Engineer: What is the target, and what are the two starting sequences?

Analyst: It is a PadR-like transcriptional regulator from Actinomycetota, a member of a family of DNA-binding proteins that control genes. The sequence may be one domain of it.

Engineer: These are the chains, with residues numbered in order along each.
Target: MTNEDRRPVWLRGVLDFCLLALLADGEAYGYELARRLEEHGLGTVPGGSLYPALLRREKLGHLRAEWRAGEGGPGRKYYAITPTGRAALEREAVAWRGFAAGVEATITGVAAR
Starting binder: SLFERYVKLLKENFPKLTDSEAEEIVSDVLSDLEENKDDFPDFHDSDEEIVIAMLFDYAFDLLAKQNQ

Co-folded model of the target and the binder:
């Protein structure tokens, strides 16, 4: 009965990095970012993880946010990457690629069908 | 209470929400935050702006589904 999806456990450590990478391609609001993560095969991200991760990067100065009004209604909070965020993303992407290669090398001998 | 404040805020900004729908959104947001609290030790209830962003996005999503 139990199908254990490990993606939430793995994503927990890299969520804010992934969000920063998505925002490098254009500004977005939280729900839109969640959808894009799912499209990349990373699974469903709870709002309770997504929004605190965005806040963390905003507090570091890697993201800037603003409210944009809707037509005759409430607005949404949009996020955009900053120059400091782009610099951080570039460094982190280099480090991540080295780490990911190490993980792949470690599991190379695990049989696949 | 904090719950009652957020319900009031949602109804003021989203008049189409029923009382039950507004209460459910607030309950879901607070539950989502509590379930993930240990992963974000620097996140506090005082970070109200991000909670409001969650509430509004959840409200938009619910109302969009009702129009399909």
């Amino acid at each position: 009965m139990t199908n254990e999806d490990r993606r939430p456990v793995w994503l927990r450590g890299v969520l804010d990095f992934c969000l920063l990478a998505l925002l490098a391609d254009g500004e977005a609001y939280g729900y839109e970012l969640a959808r894009r993560l799912e499209e990349h095969g990373l699974g469903t991200v709870p709002g309770g993880s997504l929004y605190p991760a965005l806040l963390r990067r905003e507090k570091l100065g890697h993201l800037r946010a603003e409210w944009r009004a809707g037509e005759g209604g409430p607005g949404r909070k949009y996020y955009a990457i900053t120059p400091t965020g782009r610099a951080a993303l570039e460094r982190e992407a280099v480090a991540w690629r080295g780490f990911a290669a190490g993980v792949e090398a470690t599991i190379t001998g695990v049989a696949a069908r | 209470s904090l719950f009652e404040r957020y319900v009031k805020l949602l109804k003021e900004n989203f008049p189409k929400l029923t009382d039950s729908e507004a209460e459910e959104i607030v309950s879901d947001v607070l539950s989502d935050l509590e379930e993930n609290k240990d992963d974000f030790p620097d996140f506090h209830d005082s970070d109200e702006e991000i909670v409001i962003a969650m509430l509004f996005d959840y409200a938009f999503d619910l109302l969009a589904k009702q129009n399909q």

Engineer: Where on the target does the binder sit?

Analyst: Against a surface built from several segments. Helices supply R12, G30, Y31, G47, G48, S49, Y51, P52, A53, L55, R56 and K59; strands supply W67, R76, K77 and Y79; loops supply Y29, P46, P74 and G75. So there are greasy and aromatic patches, exposed backbone around the glycines, and several positive charges. The binder, a 68-residue minibinder, meets it mainly with its second and third helices and the loop between them. All structures and binding effects discussed here are computed predictions; none has been measured.

Engineer: The first change is F40N, in that loop. What does F40 do?

Analyst: Binder F40 lies against the target's S49, P52 and A53. The N40 candidate is predicted to bind better than the starting design and becomes the baseline. N40 still touches P52 and adds a hydrogen bond to the backbone of G48. Probably a small polar side chain suits this spot, where target backbone is within reach, better than a bulky aromatic one.

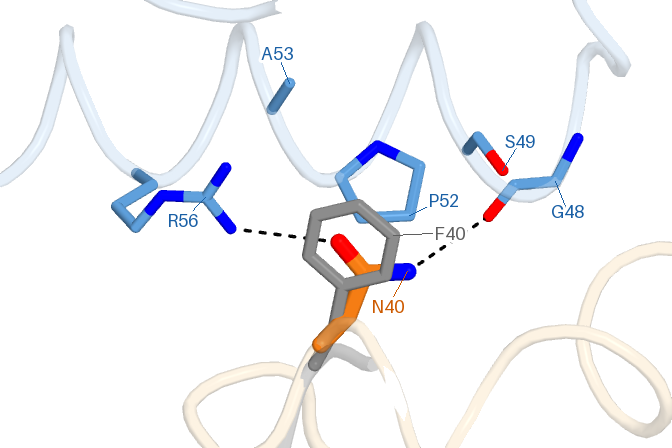
F40N in close-up, with the old side chain gray, the new one orange, and the target's G48, S49, P52, A53 and R56 blue. The close-ups each come from a single predicted structure, whose polar contacts are dashed; the text counts only contacts that most of the models share.

Engineer: Next is D57Q, in the third helix. What is at stake there?

Analyst: Binder D57 hydrogen-bonds to the target's Y51 and to the backbone of Y31, touches both tyrosines, and forms a salt bridge with R76. With Q57 the candidate scores far below the baseline, which stays as it was. Q57 keeps contact with Y31 and a hydrogen bond to R76, but the salt bridge and the Y51 hydrogen bond are gone. The likely reason is charge: glutamine is neutral and cannot pair ionically with arginine.

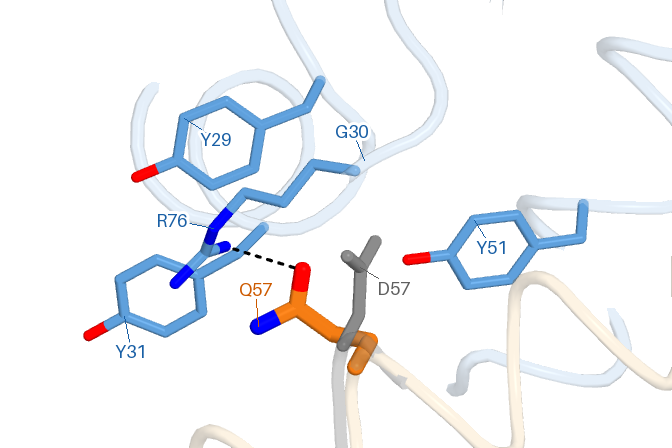
D57Q in close-up, with the target's Y29, G30, Y31, Y51 and R76.

Engineer: Now two changes together in the third helix, I50V and F60I.

Analyst: Binder I50 sits on the target's Y51 and L55, and F60 on P74 and R76. The pair is predicted to bind better, so both changes are carried forward. V50 touches Y51, L55 and also P52; I60 touches G75 and R76. Both positions stay hydrophobic, and perhaps the smaller side chains fit more closely, but the pair was tried only as a unit, so neither change can claim the gain.

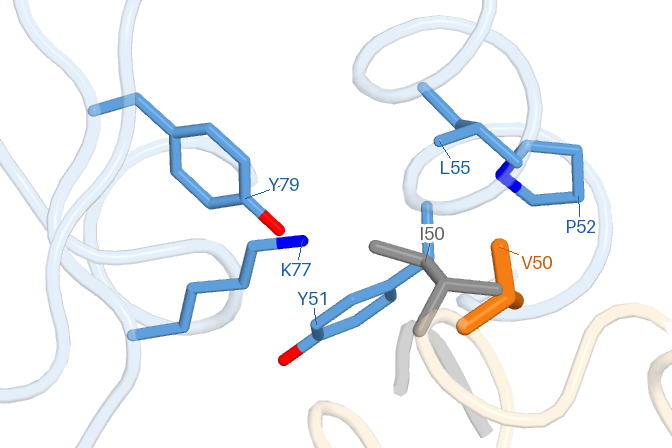
I50V in close-up, with the target's Y51, P52, L55, K77 and Y79.

Engineer: D61N follows, one turn further along that helix from D57.

Analyst: Binder D61 touches the target's Y31 and forms a salt bridge with R76. N61 scores level with the baseline, which is kept. The Y31 contact remains, and a hydrogen bond to R76 replaces the salt bridge. It seems the charge at this position adds little that a neutral polar group cannot supply.

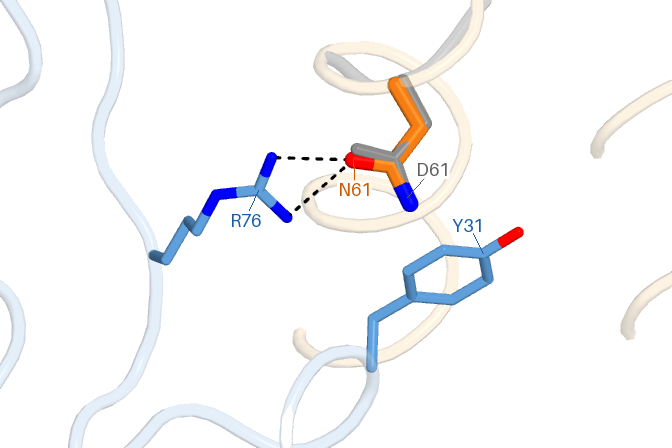
D61N in close-up, with the target's Y31 and R76.

Engineer: Back to position 57, with D57M.

Analyst: In the baseline, D57 still holds Y31, Y51 and R76 of the target through the contacts described earlier. M57 is predicted to bind far worse, and the baseline stands. The model does not place this candidate reliably, so no new contacts can be read from it. Methionine has no charge to offer R76 and cannot replace the aspartate's hydrogen bonds, which is a plausible cause.

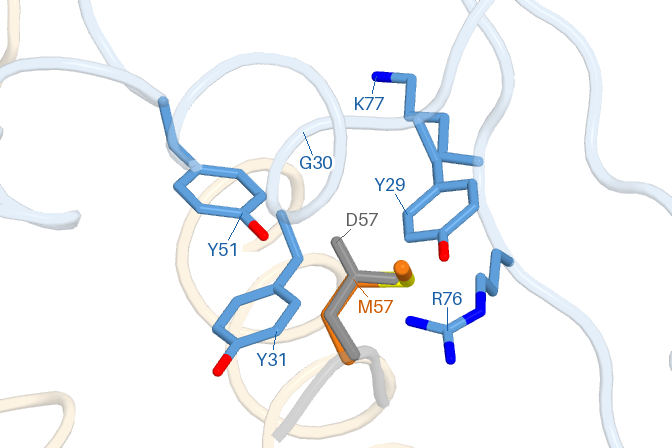
D57M in close-up, the variant laid onto the earlier design's pose, with the target's Y29, G30, Y31, Y51, R76 and K77.

Engineer: Another pair: N36R in the second helix and E49P at the start of the third.

Analyst: Binder N36 touches the target's P46 and G48 and hydrogen-bonds to S49, while E49 forms a salt bridge with K77. Together the changes score below the baseline, which does not move. R36 keeps P46 and G48 but loses the S49 hydrogen bond, and P49 makes no lasting contact. Losing the negative charge opposite K77 may well hurt, though the two changes cannot be separated.

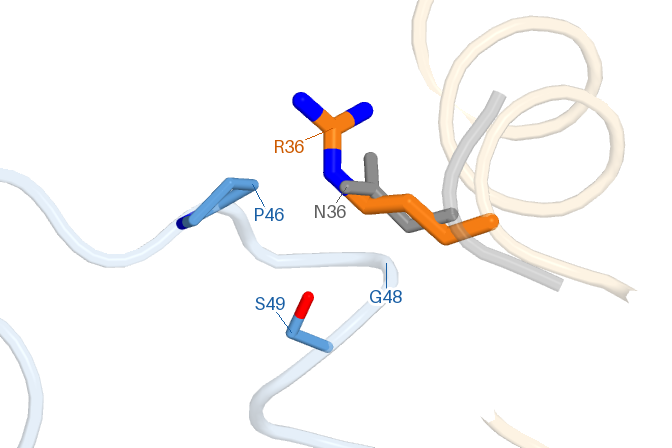
N36R in close-up, with the target's P46, G48 and S49.

Engineer: D57Q comes up again, this time on a baseline carrying N40, V50 and I60.

Analyst: D57 has the same partners as before: Y31, Y51 and R76 of the target. Again the glutamine candidate is predicted to bind far worse, and it is dropped. Q57 touches Y51 and hydrogen-bonds to R76, without the salt bridge. Elsewhere, the binder's E49 loses its salt bridge with K77. The missing charge remains the simplest explanation, and the altered surroundings do not rescue it.

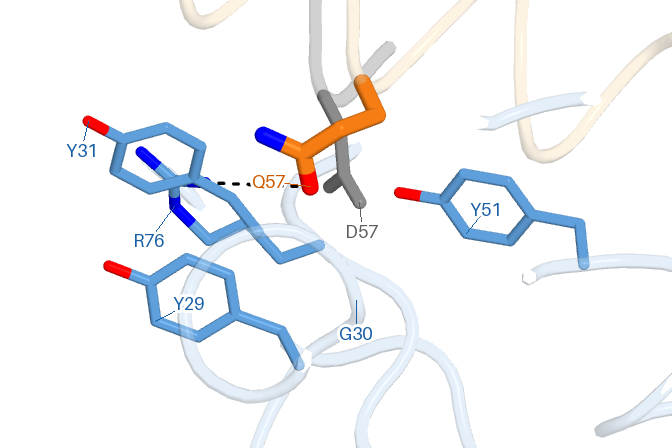
D57Q on the updated baseline, with the target's Y29, G30, Y31, Y51 and R76.

Engineer: What about A53P, in the middle of the third helix?

Analyst: Binder A53 is a small contact on the target's Y51 and K77. P53 scores about the same as the baseline, which is retained. Proline touches Y51, K77 and W67, while the binder's D47 loses L55 and E49 loses its salt bridge with K77. The extra contact and the losses may roughly cancel.

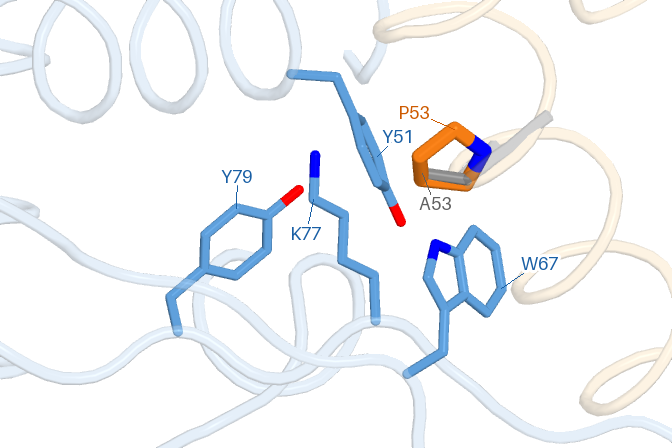
A53P in close-up, with the target's Y51, W67, K77 and Y79.

Engineer: Over to the second helix: D32Y.

Analyst: Binder D32 rests on the target's G47 and G48 and hydrogen-bonds to the backbone of both. Y32 falls far below the baseline in predicted binding, and the baseline stays. Only a faint touch on G48 is left, and the binder's N36 loses P46. Tyrosine is probably too large for a place where a short side chain reaches the backbone.

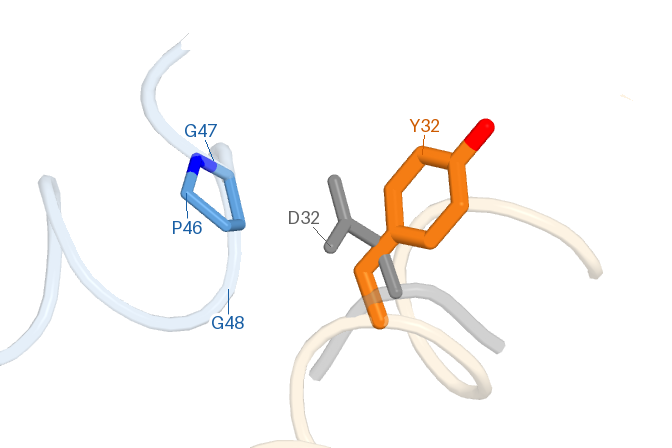
D32Y in close-up, with the target's P46, G47 and G48.

Engineer: And D32T, at the same position?

Analyst: The starting point is the same: D32 on G47 and G48 of the target. T32 comes out level with the baseline, so nothing is carried forward. It keeps the contact and the backbone hydrogen bond at G48 but gives up those at G47. A small side chain able to hydrogen-bond appears to be enough here, with or without a charge.

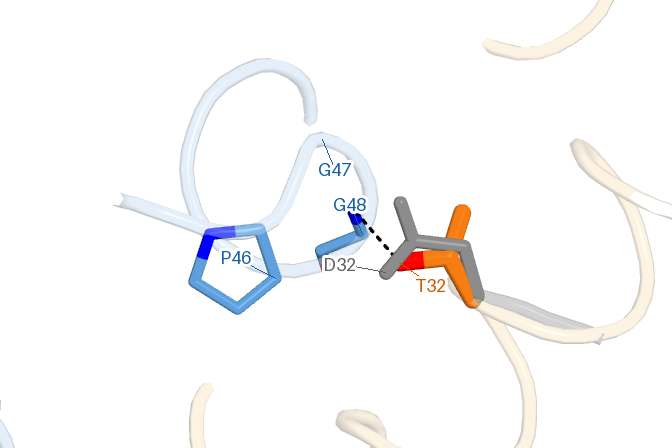
D32T in close-up, with the target's P46, G47 and G48.

Engineer: Next, L33M and N40M together.

Analyst: Binder L33 sits on the target's G48 and P52; N40 touches P52 and hydrogen-bonds to R56. The double candidate is predicted to bind worse, and the baseline holds. M33 and M40 both still reach P52, but the G48 contact and the R56 hydrogen bond disappear. Methionine cannot replace asparagine's polar contact, which may contribute, but the pair does not show which change matters more.

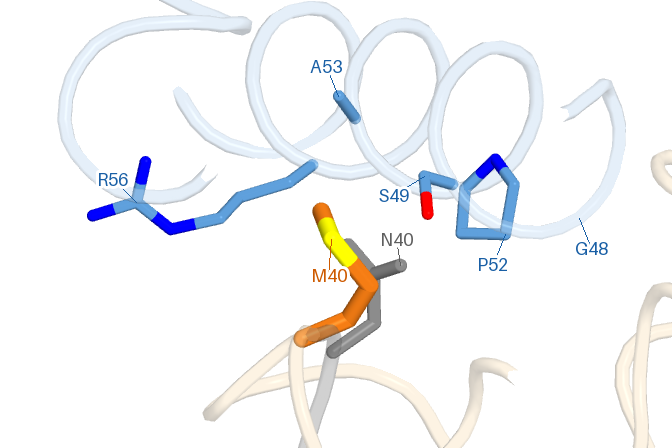
N40M in close-up, with the target's G48, S49, P52, A53 and R56.

Engineer: Then Q66K, near the binder's C-terminal end.

Analyst: Binder Q66 has no lasting contact with the target. K66 scores about the same, and the baseline is unchanged. The lysine finds no steady partner either, so a small effect is what one would expect.

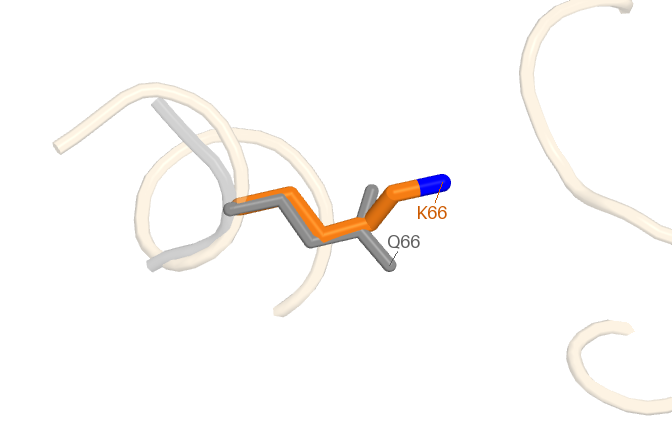
Q66K in close-up, where no target residue is close enough to be drawn.

Engineer: L33Q tests position 33 by itself.

Analyst: L33 covers the target's G48 and P52. Q33 scores below the baseline and is not kept. It makes only slight contact with G48 and none with P52, and the binder's D47 also loses L55. A polar side chain is probably a poor substitute for leucine against a proline.

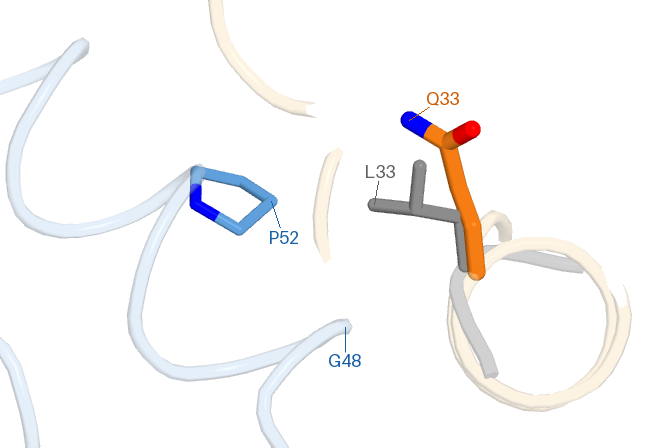
L33Q in close-up, with the target's G48 and P52.

Engineer: D57E keeps the negative charge at 57. Does that change the picture?

Analyst: D57 bonds to the target's Y31 backbone, Y51 and R76, as before. E57 is still predicted to bind worse, though not by as much as glutamine or methionine, and the baseline remains. It retains all of those contacts and adds a hydrogen bond to the backbone of G30, while the neighboring A53 loses Y51 and K77. Charge alone seems insufficient; glutamate's extra length may disturb the fit nearby.

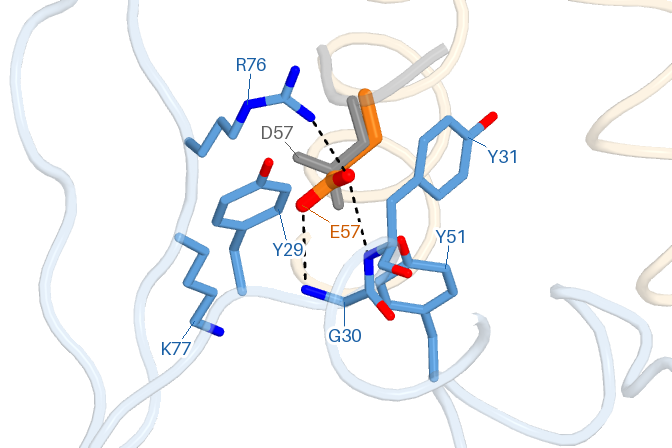
D57E in close-up, with the target's Y29, G30, Y31, Y51, R76 and K77.

Engineer: Right beside it is Y58M.

Analyst: Binder Y58 only grazes the target's G47. M58 is predicted to bind better and joins the baseline. Yet it has no steady contact of its own, and D57 loses its hydrogen bond to the Y31 backbone and its packing against Y51. The contacts do not explain this gain.

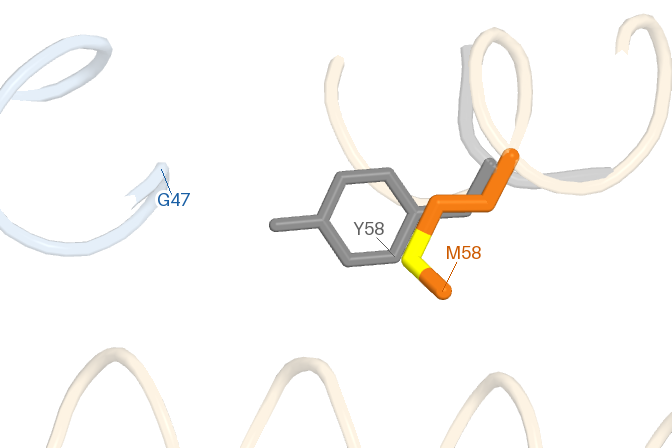
Y58M in close-up, with the target's G47.

Engineer: With M58 in place, D57Q is tried once more.

Analyst: D57 now hydrogen-bonds to the target's Y51 and keeps both contact and salt bridge with R76. Q57 again scores far below the baseline, which is kept. The binding arrangement is not predicted with confidence, so its contacts cannot be compared. The loss of charge opposite R76 still fits the result.

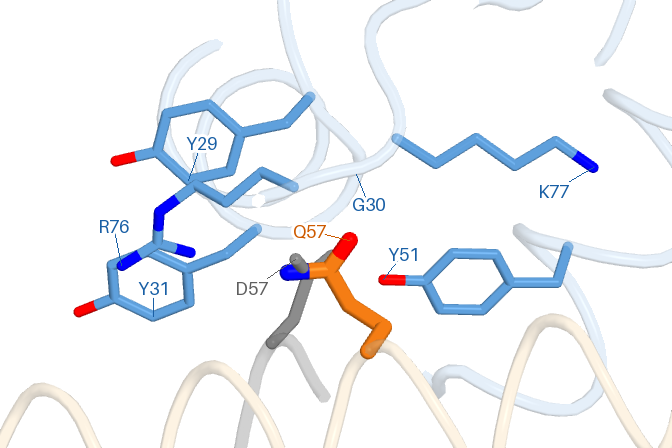
D57Q beside M58, with the target's Y29, G30, Y31, Y51, R76 and K77.

Engineer: Now D57Q together with F43I, in the loop.

Analyst: Binder F43 lies on the target's P52, and D57 holds Y51 and R76. The pair is predicted to bind far worse, leaving the baseline in place. Neither new side chain can be placed reliably. D57Q alone does comparable harm, so this candidate says little about F43I.

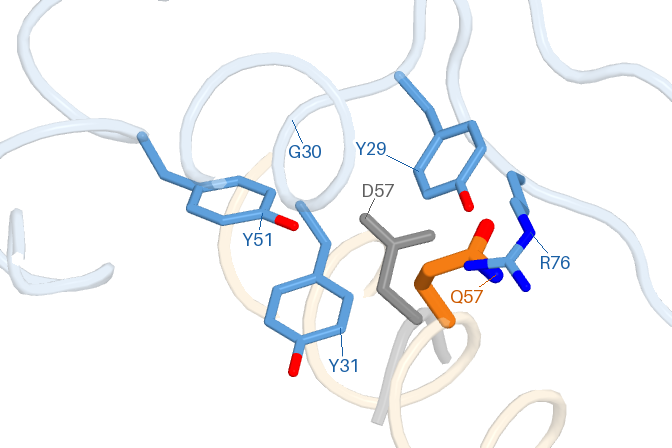
D57Q from the pair with F43I, laid onto the earlier design's pose, with the target's Y29, G30, Y31, Y51 and R76.

Engineer: I60Q puts a polar group at position 60.

Analyst: I60 touches the target's G75 and R76. Q60 scores below the baseline, so isoleucine stays. It gains hydrogen bonds to the backbone of P74 and G75 and still touches R76, while E49 loses its hydrogen bond to W67 and D57 its packing on R76. The new hydrogen bonds apparently do not repay the loss of a hydrophobic side chain.

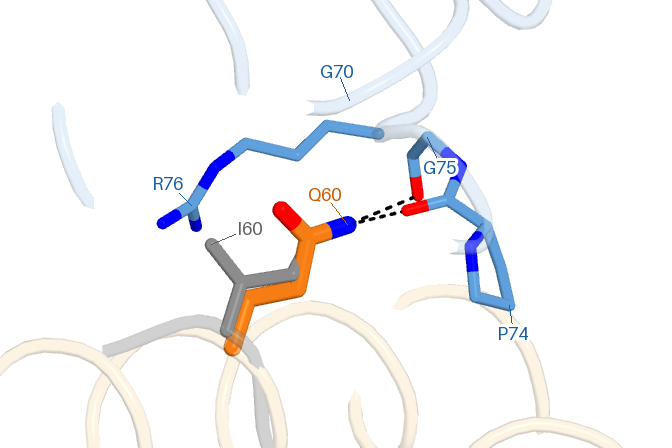
I60Q in close-up, with the target's G70, P74, G75 and R76.

Engineer: And N40W, back in the loop?

Analyst: N40 touches the target's P52 and hydrogen-bonds to R56 and to the backbone of S49. W40 is predicted to bind worse, and the baseline keeps its asparagine. Tryptophan still covers P52 but makes neither hydrogen bond. As with the original phenylalanine, a large aromatic group seems less suitable here than a small polar one.

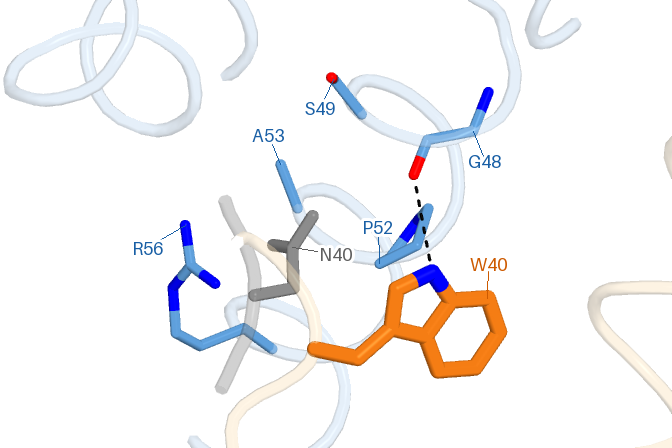
N40W in close-up, with the target's G48, S49, P52, A53 and R56.

Engineer: Which design is the overall best?

Analyst: The baseline carrying F40N, I50V, F60I and Y58M. It is predicted to bind far better than the starting design, with a confidently modelled interface.
Final binder: SLFERYVKLLKENFPKLTDSEAEEIVSDVLSDLEENKDDNPDFHDSDEEVVIAMLFDMAIDLLAKQNQ

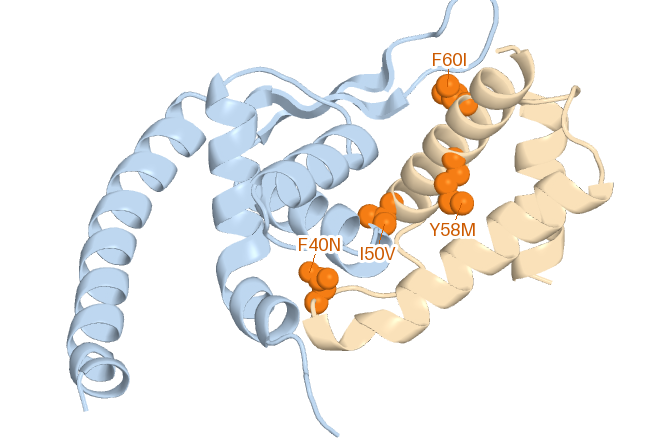
The whole final complex, target pale blue and binder pale orange, with the side chains that differ from the start as orange spheres.

Engineer: So what does this target want from a binder?

Analyst: The predictions favor, above all, an aspartate at 57, facing the target's R76 and Y51. Glutamine and methionine are far worse there, and even glutamate is worse, so both charge and length seem to matter. At 61, also near R76, aspartate and asparagine do equally well.

Around the target's G47 and G48, position 32 favors a small side chain that can hydrogen-bond: aspartate and threonine are level, while tyrosine should be avoided. Position 40 favors asparagine over phenylalanine or tryptophan; methionine there was tried only alongside L33M.

Hydrophobic side chains suit 33, over P52, and 60, by G75 and R76, since glutamine is worse at both. Valine at 50 and isoleucine at 60 arrived together, so their separate worth is unknown. Keeping E49 opposite K77 is sensible, but its replacement was tested only with N36R. Position 53 tolerates alanine or proline, and 66 appears indifferent. Methionine at 58 is favored for reasons the contacts do not reveal.

The broad lesson is to match each patch: negative charge for R76, small polar groups where backbone is exposed, and hydrophobic cover for P52. An added hydrogen bond is no guarantee of a gain, as E57 and Q60 both show.